# Side-chain replacements in an antibody against an acidic strand

An aspartate, set among glutamates in a strand near the end of the chain, marked the site studied here. The target was a cation transporter from Spirochaetota, possibly a single domain of it, and the binder was an antibody Fv.

Target: MKRVYVNISGMSCQGCMNIVKNTLMKVEGVVDVEVELVPGSAKIICDENVKSAQLVSSINENTSYKASLQKEEDVLEEELKE

Starting design: VH: QVQLQESGPGLVKPSETLSLTCTVSGGSSSRSYRNYGWIRQPPGKGLEWIGSIFYSGTTYYNPSLKSRVTISVDTSKNQFSLKMNSMTAADTAVYYCARVYVYIEYYPGPTVYVFIAYWGQGTLVTVSS VL: QSALTQPPSVSGAPGQRVAISCTGSSANIGAGNYVHWYQQLPRTAPKLLIYGNDTRLSGVPDRFSGSQSGTSASLVITGLQPEDEADYFCQSRDSSTKAEVFGTGTKVTVL

Co-folded model of the target and the binder:
Amino acid sequence: MKRVYVNISGMSCQGCMNIVKNTLMKVEGVVDVEVELVPGSAKIICDENVKSAQLVSSINENTSYKASLQKEEDVLEEELKE
Amino acid sequence: QVQLQESGPGLVKPSETLSLTCTVSGGSSSRSYRNYGWIRQPPGKGLEWIGSIFYSGTTYYNPSLKSRVTISVDTSKNQFSLKMNSMTAADTAVYYCARVYVYIEYYPGPTVYVFIAYWGQGTLVTVSS
Amino acid sequence: QSALTQPPSVSGAPGQRVAISCTGSSANIGAGNYVHWYQQLPRTAPKLLIYGNDTRLSGVPDRFSGSQSGTSASLVITGLQPEDEADYFCQSRDSSTKAEVFGTGTKVTVL
């Protein structure tokens, strides 16, 4: 598993956050998504084989918001144990 | 639990090439998208990073060793390897294979950071005639 | 930079506090690059203790703590135990060479 951090501009409300979350969850290999309205970001937990650029393009192509990659990191195996 | 085991010759002649293989076990055979590395430790001395290989095939080498080191991965066998040319007595060390953790910051451009999550048991390689 | 500087040894009695410094430069620790810490018990492979300056790996006792300031980092062991006798190594990325570098190592002796 890896965790991908994206910056997202244009979100203003809870409905915006749900749209982003639902869009990202449709990408094959995405396991979990946390969206934050301030500063405007998402944390995505996904399989290592998911292309991080695909996460960005799924937002940019399927919503009115703009996303960019911030950082990503491997998830420690002990963090994956419930 | 992930396990790492080094294999290869314990004795190498001066000027010859070291070839080591690391076998990854512990139920990870379906996960070919992991990152690995090699570290060495001369007897009674400190640790030296040799290099890392990412699941993409991208390699990062210690600049002091880069001219004579090759790291490769065989995802179908859950193995990765180290090849080091032109061995000398100064290369006598315990060689560790490792699973590494990668951290990437994208701004202003991608920068890759590595630390060692899991270490193998180590294998002593002696360079002697 | 080929290595981060650590004191060769530190010592303390059981229950005491010891600190291990890890000194780098503006190209590594001073560039904001994370510091990681490894423990190597006698005749064993190293193991990860602390990553990202201050985050303990699960199962590492809370008497181990890490910090970073300026061009240096520190590993502190409080309540020193006999089993803490080991070599300790720091690690960071050197941004100028684009290489991972280890510290010179510190032997902790429990008196």
């Amino acid at each position: 598993m890896k965790r991908v951090y994206v910056n997202i501009s244009g979100m203003s409300c809870q409905g915006c956050m749900n749209i982003v979350k639902n869009t990202l969850m449709k990408v094959e290999g995405v396991v979990d998504v946390e969206v934050e309205l301030v500063p405007g970001s998402a944390k995505i937990i996904c399989d290592e084989n998911v292309k991080s650029a695909q996460l960005v393009s799924s937002i940019n192509e399927n919503t009115s918001y703009k996303a960019s990659l911030q950082k990503e990191e491997d998830v420690l195996e002990e963090e994956l144990k419930e | 639990q992930v396990q790492l085991q080094e294999s290869g010759p314990g004795l190498v002649k001066p000027s010859e090439t070291l070839s080591l293989t690391c076998t990854v076990s512990g139920g990870s055979s379906s996960r070919s998208y992991r990152n690995y590395g090699w570290i060495r430790q001369p007897p009674g001395k400190g640790l030296e990073w040799i290099g890392s290989i990412f699941y993409s095939g991208t390699t990062y080498y210690n600049p002091s060793l880069k001219s004579r080191v090759t790291i490769s991965v065989d995802t179908s066998k859950n193995q990765f390897s180290l090849k080091m040319n032109s061995m000398t007595a100064a290369d006598t060390a315990v060689y560790y294979c490792a699973r590494v953790y990668v951290y990437i910051e994208y701004y202003p451009g991608p920068t890759v950071y590595v630390f060692i999550a899991y270490w193998g048991q180590g294998t002593l390689v002696t360079v002697s005639s | 930079q080929s290595a981060l500087t650590q004191p060769p040894s530190v010592s303390g009695a059981p229950g005491q506090r010891v600190a291990i410094s890890c000194t780098g430069s503006s190209a590594n620790i001073g560039a904001g690059n994370y510091v990681h810490w490894y423990q190597q018990l006698p005749r064993t492979a190293p193991k990860l203790l602390i990553y990202g300056n201050d985050t303990r790996l699960s199962g590492v006792p809370d008497r181990f703590s890490g910090s970073q300031s300026g061009t240096s980092a520190s590993l502190v062991i409080t309540g020193l135990q006999p089993e803490d006798e080991a070599d300790y190594f720091c690690q960071s990325r050197d941004s100028s060479t684009k290489a991972e570098v280890f510290g010179t190592g510190t032997k902790v002796t429990v008196l």

All structures were modelled, and every effect on binding was a computed estimate, never a laboratory measurement. Numbering runs sequentially along each chain, not by an antibody scheme. Binder residues are labelled heavy-chain or light-chain, and unlabelled residues belong to the target.

Initially, heavy-chain V102, I104 and Y106 in CDR-H3 formed backbone hydrogen bonds with D74, E72 and Q70, respectively. Each step was made from, and compared with, the best design so far, called the reference.

## Heavy-chain Y33R and light-chain T55E

Heavy-chain Y33, in CDR-H1, rested against the loop residues E48 and N49, while light-chain T55, in CDR-L2, had no lasting contact. Predicted affinity decreased with this pair. The arginine only grazed the loop and the glutamate stayed clear of the target, suggesting that opposite charge near E48 did not make up for the lost ring.

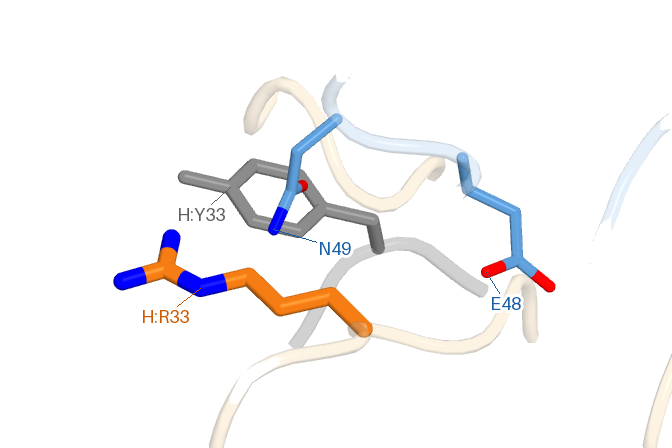
Heavy-chain Y33R beside E48 and N49, with the old side chain gray, the new one orange and target residues blue. Throughout, dashed lines are the polar contacts of just the one model drawn; the text goes by what most predictions agree on, which may be fewer bonds.

## Heavy-chain Y101P, I104R and V112S

Within CDR-H3, heavy-chain Y101 lay against D74, V75 and L76, heavy-chain I104 against E72, and heavy-chain V112 made no regular contact. The variant was far less likely to bind, by the model, and could not be placed reliably. Proline may have distorted the pairing backbone, although the three effects were inseparable.

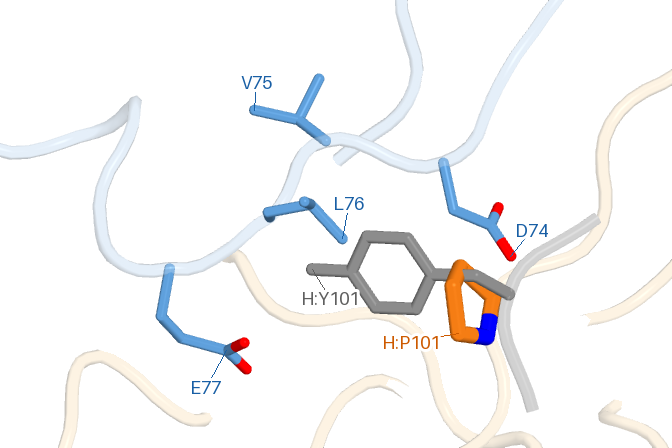
Heavy-chain Y101P with D74, V75, L76 and E77.

## Heavy-chain Y106A and Y118F, light-chain Y51D

Heavy-chain Y106 spanned L69 through E72 and hydrogen-bonded to E72. Light-chain Y51, in the framework, touched L76, whereas heavy-chain Y118, in CDR-H3, was unengaged. These replacements were expected to hurt greatly, and no dependable complex emerged. Removing two contacting rings while adding negative charge near an acidic site was a plausible cause.

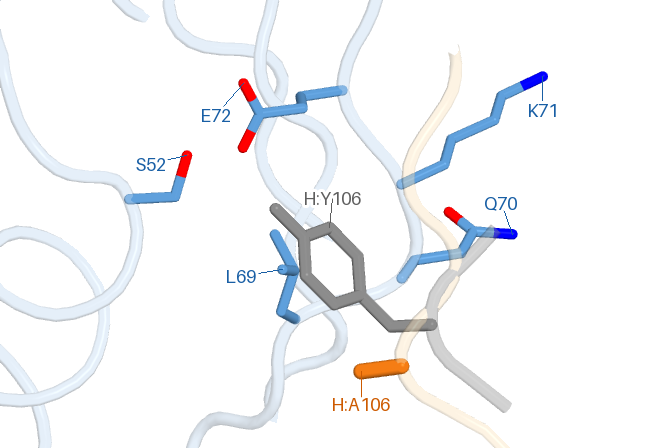
Heavy-chain Y106A with L69, Q70, K71 and E72.

## Heavy-chain Y103I and light-chain T55E

Heavy-chain Y103, in CDR-H3, leaned on K71 and E73, and light-chain T55 made no contact. Predicted affinity increased, and this design became the reference. The isoleucine touched only K71, which heavy-chain E105 now also met, while light-chain E55 remained unengaged. A β-branched residue may have suited the extended backbone, though neither replacement was tested alone.

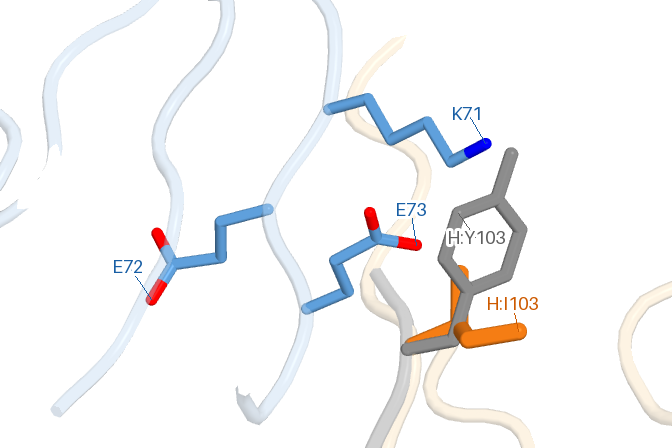
Heavy-chain Y103I with K71, E72 and E73.

## Heavy-chain R99H, Y101F and Y106S

In CDR-H3, heavy-chain R99 had no persistent partner, heavy-chain Y101 touched D74 and L76, and heavy-chain Y106 covered L69 through E72. The result was expected to be a much weaker binder. The histidine made no contact, and the phenylalanine kept the old ones and added V75. The serine retained only L69 and the backbone bond to Q70, making it the likeliest source of the loss.

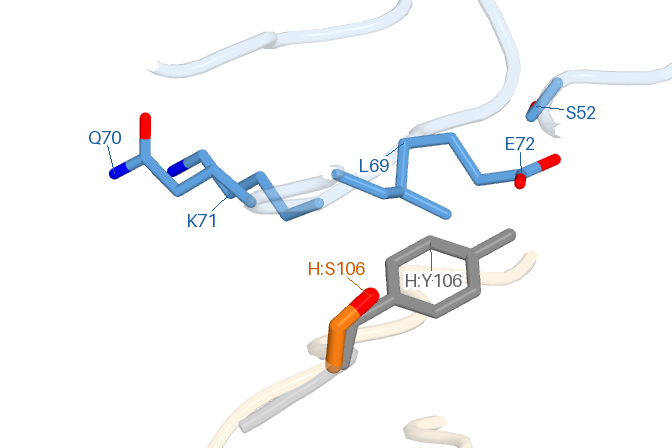
Heavy-chain Y106S with L69, Q70, K71 and E72.

## Heavy-chain Y106D and light-chain L57F

This step exchanged heavy-chain Y106, lying along L69 through E72, and light-chain L57, which met L76 from CDR-L2. Predicted affinity fell sharply. The phenylalanine still reached L76, but the aspartate merely brushed Q70, and heavy-chain Y107 took up contact with L69 and Q70. A short acid was probably a poor substitute for a ring beside E72.

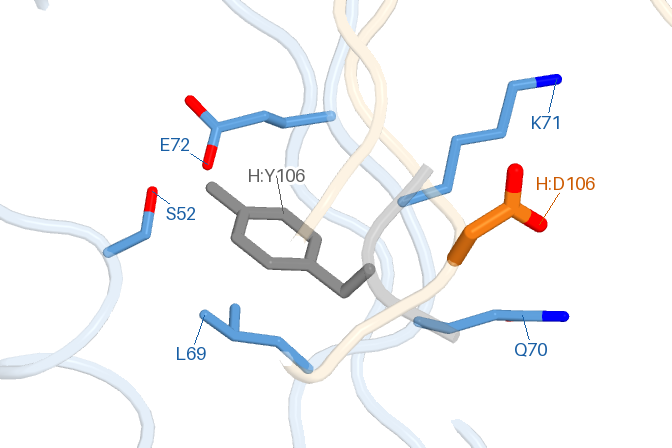
Heavy-chain Y106D with L69, Q70, K71 and E72.

## Heavy-chain R34Y and I104Q

Heavy-chain R34, in CDR-H1, had no stable contact, and heavy-chain I104 lay against E72, bonded backbone to backbone. By the model, the variant was less likely to bind. Yet the glutamine preserved both interactions and the tyrosine gained a hydrogen bond to E77, so the contacts did not explain the decline.

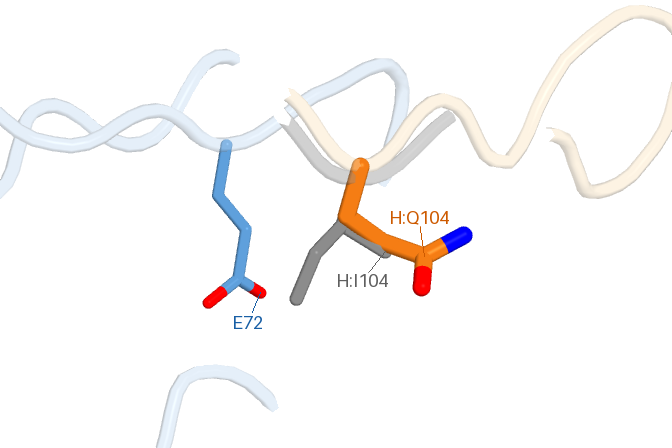
Heavy-chain I104Q beside E72.

## Heavy-chain Y101K and light-chain L57R

Both old residues touched L76, and heavy-chain Y101 also met D74. Predicted affinity was essentially unchanged, so the reference was kept. The lysine formed salt bridges with E73 and E79, and the arginine one with E78. However, the binder shifted, separating heavy-chain Y33 from N49 and light-chain Y51 from L76, which may have offset the new charge pairs.

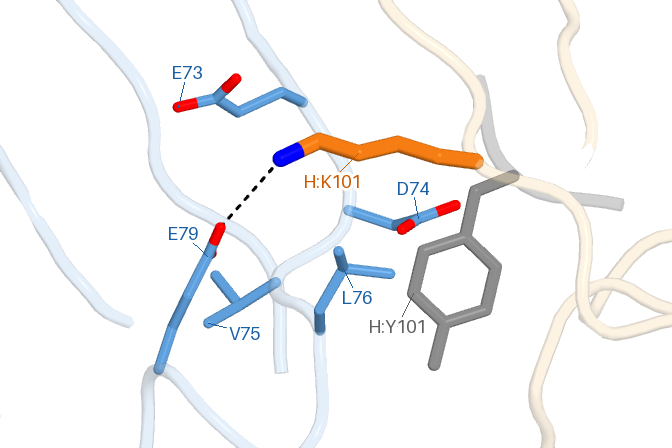
Heavy-chain Y101K with E73, D74, L76 and E79.

## Heavy-chain Y101R and Y118P, light-chain S58A

Heavy-chain Y101 contacted D74 and L76, heavy-chain Y118 skimmed L76, and light-chain S58, in CDR-L2, had no partner. Together the replacements were expected to help, and all were carried into the new reference.

The arginine kept both contacts, hydrogen-bonded to the D74 backbone and formed a salt bridge with E79, while the proline still only skimmed L76. Light-chain A58 and L57 settled against E79, and light-chain Y51 left L76 to hydrogen-bond with E73. Heavy-chain I103 and E105 lost their hold on K71. Arginine's long stem and charged tip plausibly suited this mixed hydrophobic and acidic patch, but its share of the gain was not isolated.

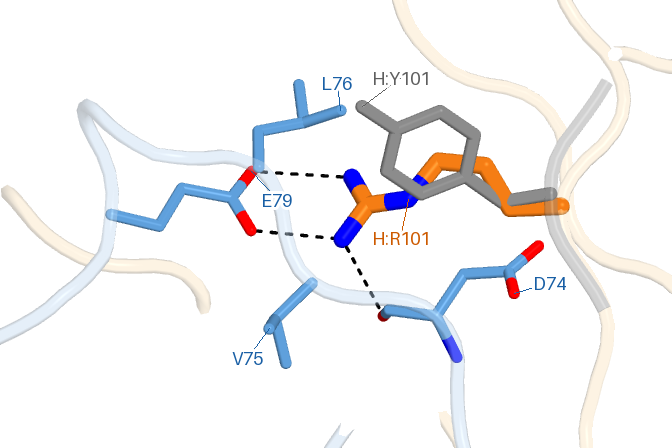
Heavy-chain Y101R with D74, V75, L76 and E79.

## Heavy-chain E105Y and Y106Q, light-chain Y51R

Heavy-chain E105, in CDR-H3, lightly touched Q70 and K71, heavy-chain Y106 covered L69 through E72, and light-chain Y51 bonded to E73. The model made binding far less likely and gave no trustworthy arrangement. Losing both contacting tyrosines probably outweighed anything the new ring offered.

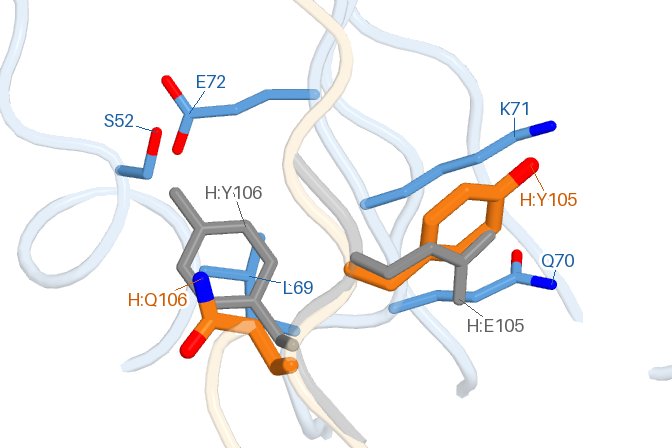
Heavy-chain Y106Q and E105Y with L69, Q70, K71 and E72.

## Heavy-chain Y33R and R101Y

Heavy-chain Y33 sat against E48 and N49, and heavy-chain R101 engaged D74, L76 and E79. Predicted affinity decreased. The new arginine only glanced off E48, and the restored tyrosine bonded to the E77 backbone but lost the E79 salt bridge. The binder moved and light-chain Y51 released E73. Salt bridges gained elsewhere, to D47 and E77, apparently did not compensate.

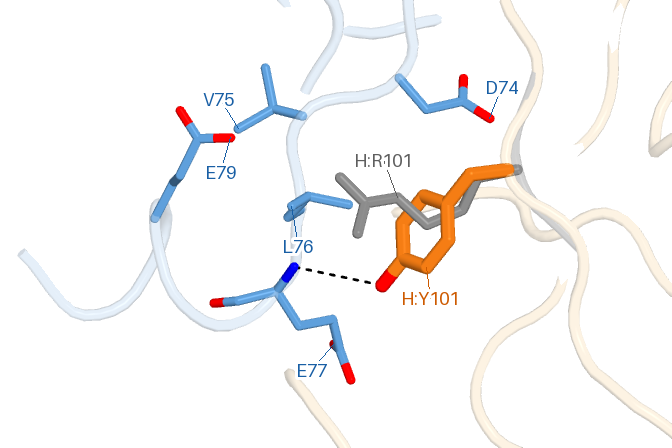
Heavy-chain R101Y with D74, L76, E77 and E79.

## Heavy-chain R34S, R101K and Y106F

Heavy-chain R34 was unengaged, heavy-chain R101 held D74, L76 and E79, and heavy-chain Y106 lay along L69 through E72. A much weaker binder was expected from this combination. In a shifted complex, the serine hardly reached D74 and L76, and the lysine kept only the bond to the D74 backbone. The phenylalanine covered the same residues but lacked the hydrogen bond to E72. Both lost polar interactions may have mattered.

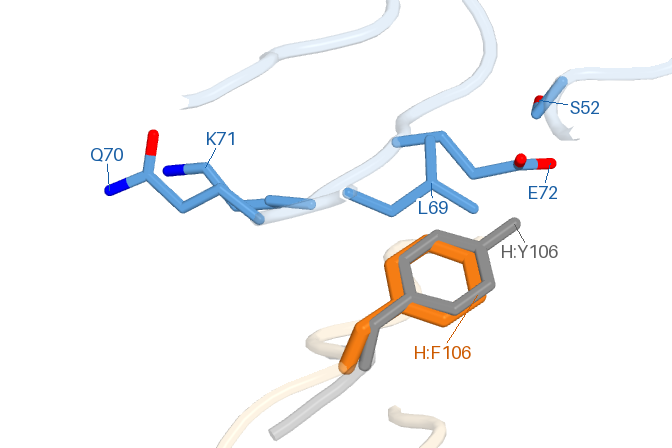
Heavy-chain Y106F with L69, Q70, K71 and E72.

## Heavy-chain F115L and P118Q, light-chain Y51R

In CDR-H3, heavy-chain F115 and P118 had marginal contact with D74 and L76, respectively, while light-chain Y51 bonded to E73. The replacements were expected to hurt. Neither new heavy-chain residue held the target. The arginine formed a salt bridge with E73, but the binder shifted, perhaps at a greater cost: heavy-chain R101 no longer lay against D74, nor light-chain L57 against E79.

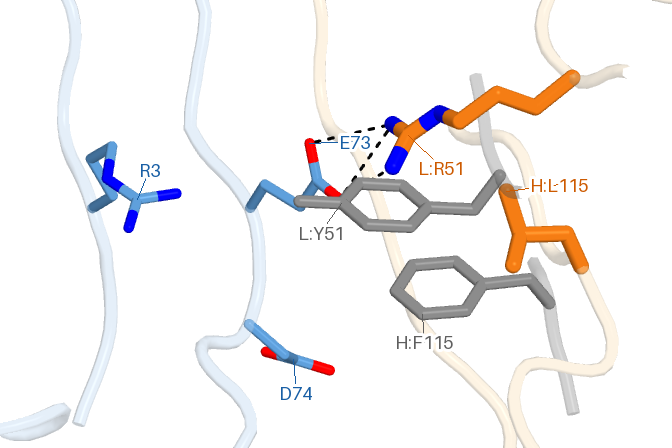
Light-chain Y51R and heavy-chain F115L with R3, E73 and D74.

## Heavy-chain R101Y and V102D, light-chain L57P

Heavy-chain R101 engaged D74, L76 and E79, heavy-chain V102 bonded to D74 through its backbone, and light-chain L57 touched E79. Binding became less likely, by the model. The tyrosine gave up the salt bridge, and the proline met L76 instead of E79. The aspartate kept the backbone bonds but placed negative charge beside D74, a probable source of repulsion.

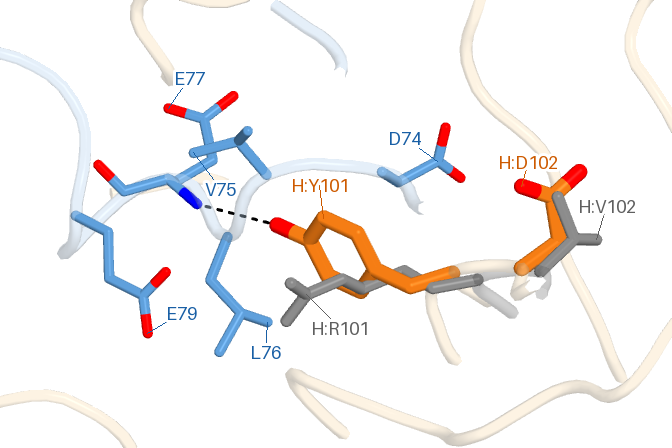
Heavy-chain R101Y and V102D with D74, L76, E77 and E79.

## Heavy-chain R34Y and R101T, light-chain L57I

Heavy-chain R34 had no partner, while heavy-chain R101, besides meeting D74 and L76, shared E79 with light-chain L57. Predicted affinity dropped steeply. The tyrosine reached E48, but the threonine touched D74 and L76 without either polar bond, and the isoleucine scarcely met L76 or E79. A loosened grip on E79, and that of light-chain Y51 on E73, was the likely reason.

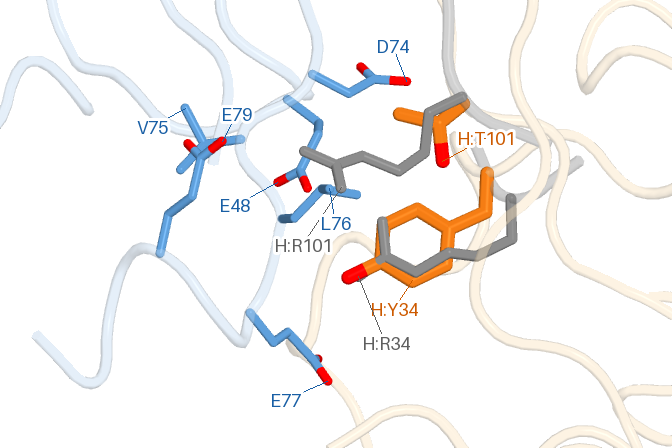
Heavy-chain R101T and R34Y with E48, D74, L76 and E79.

## Heavy-chain Y33L, R101P and V102H

Heavy-chain Y33 contacted E48 and N49, heavy-chain R101 reached D74, L76 and E79, and heavy-chain V102 paired with D74. This variant was expected to bind much more weakly. The histidine preserved the backbone bonds, but the leucine lost the loop and the proline only rested against D74 and L76. The binder shifted, and light-chain contacts with E73 and E79 disappeared, suggesting that backbone pairing alone was insufficient.

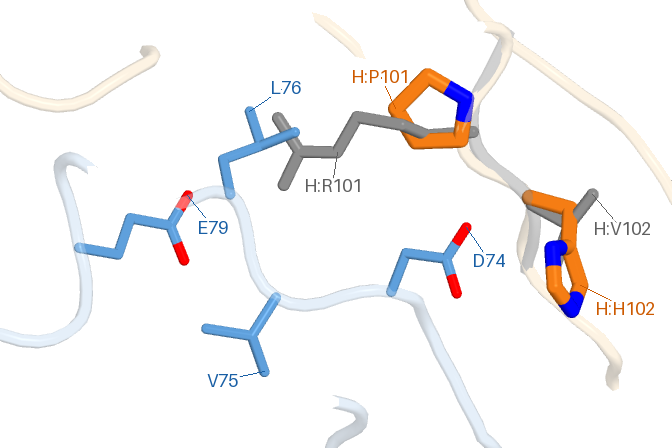
Heavy-chain R101P and V102H with D74, V75, L76 and E79.

## The resulting design and its site

The best design carried heavy-chain Y101R, Y103I and Y118P with light-chain T55E and S58A. It was expected to be a far stronger binder than the start, and its interface was modelled with confidence.

Final design: VH: QVQLQESGPGLVKPSETLSLTCTVSGGSSSRSYRNYGWIRQPPGKGLEWIGSIFYSGTTYYNPSLKSRVTISVDTSKNQFSLKMNSMTAADTAVYYCARVRVIIEYYPGPTVYVFIAPWGQGTLVTVSS VL: QSALTQPPSVSGAPGQRVAISCTGSSANIGAGNYVHWYQQLPRTAPKLLIYGNDERLAGVPDRFSGSQSGTSASLVITGLQPEDEADYFCQSRDSSTKAEVFGTGTKVTVL

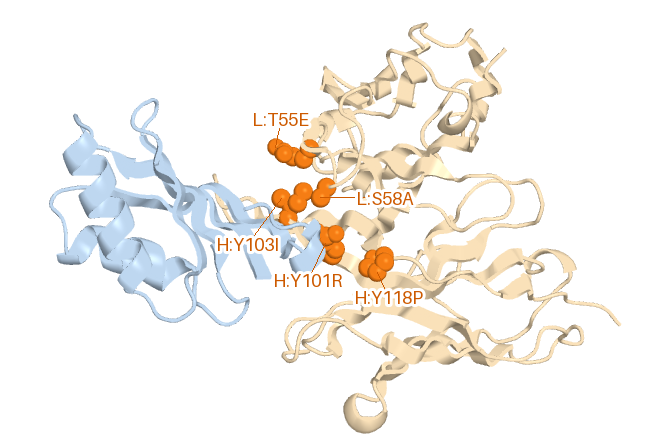
The whole final complex, with the target pale blue, the binder pale orange and side chains that differ from the start as orange spheres.

The predictions favored a CDR-H3 whose backbone paired with Q70, E72 and D74 through heavy-chain positions 106, 104 and 102. Tyrosine was preferred at heavy-chain 106, with its ring along the strand and a hydrogen bond to E72. Every variant lacking it fared far worse, though all carried other replacements. Arginine at heavy-chain 101 suited D74, L76 and E79, and the best design had β-branched hydrophobic residues at heavy-chain 102 to 104. At the edges, the model favored tyrosines at heavy-chain 33, against E48 and N49, and light-chain 51, against E73, with leucine and alanine at light-chain 57 and 58 beside E79.

The predictions argued against proline at heavy-chain 101, acids next to E72 or D74, and trading the contacting tyrosines at heavy-chain 33 or light-chain 51 for arginine. Even on this acidic surface, added salt bridges brought no predicted gain when the binder shifted out of its established position.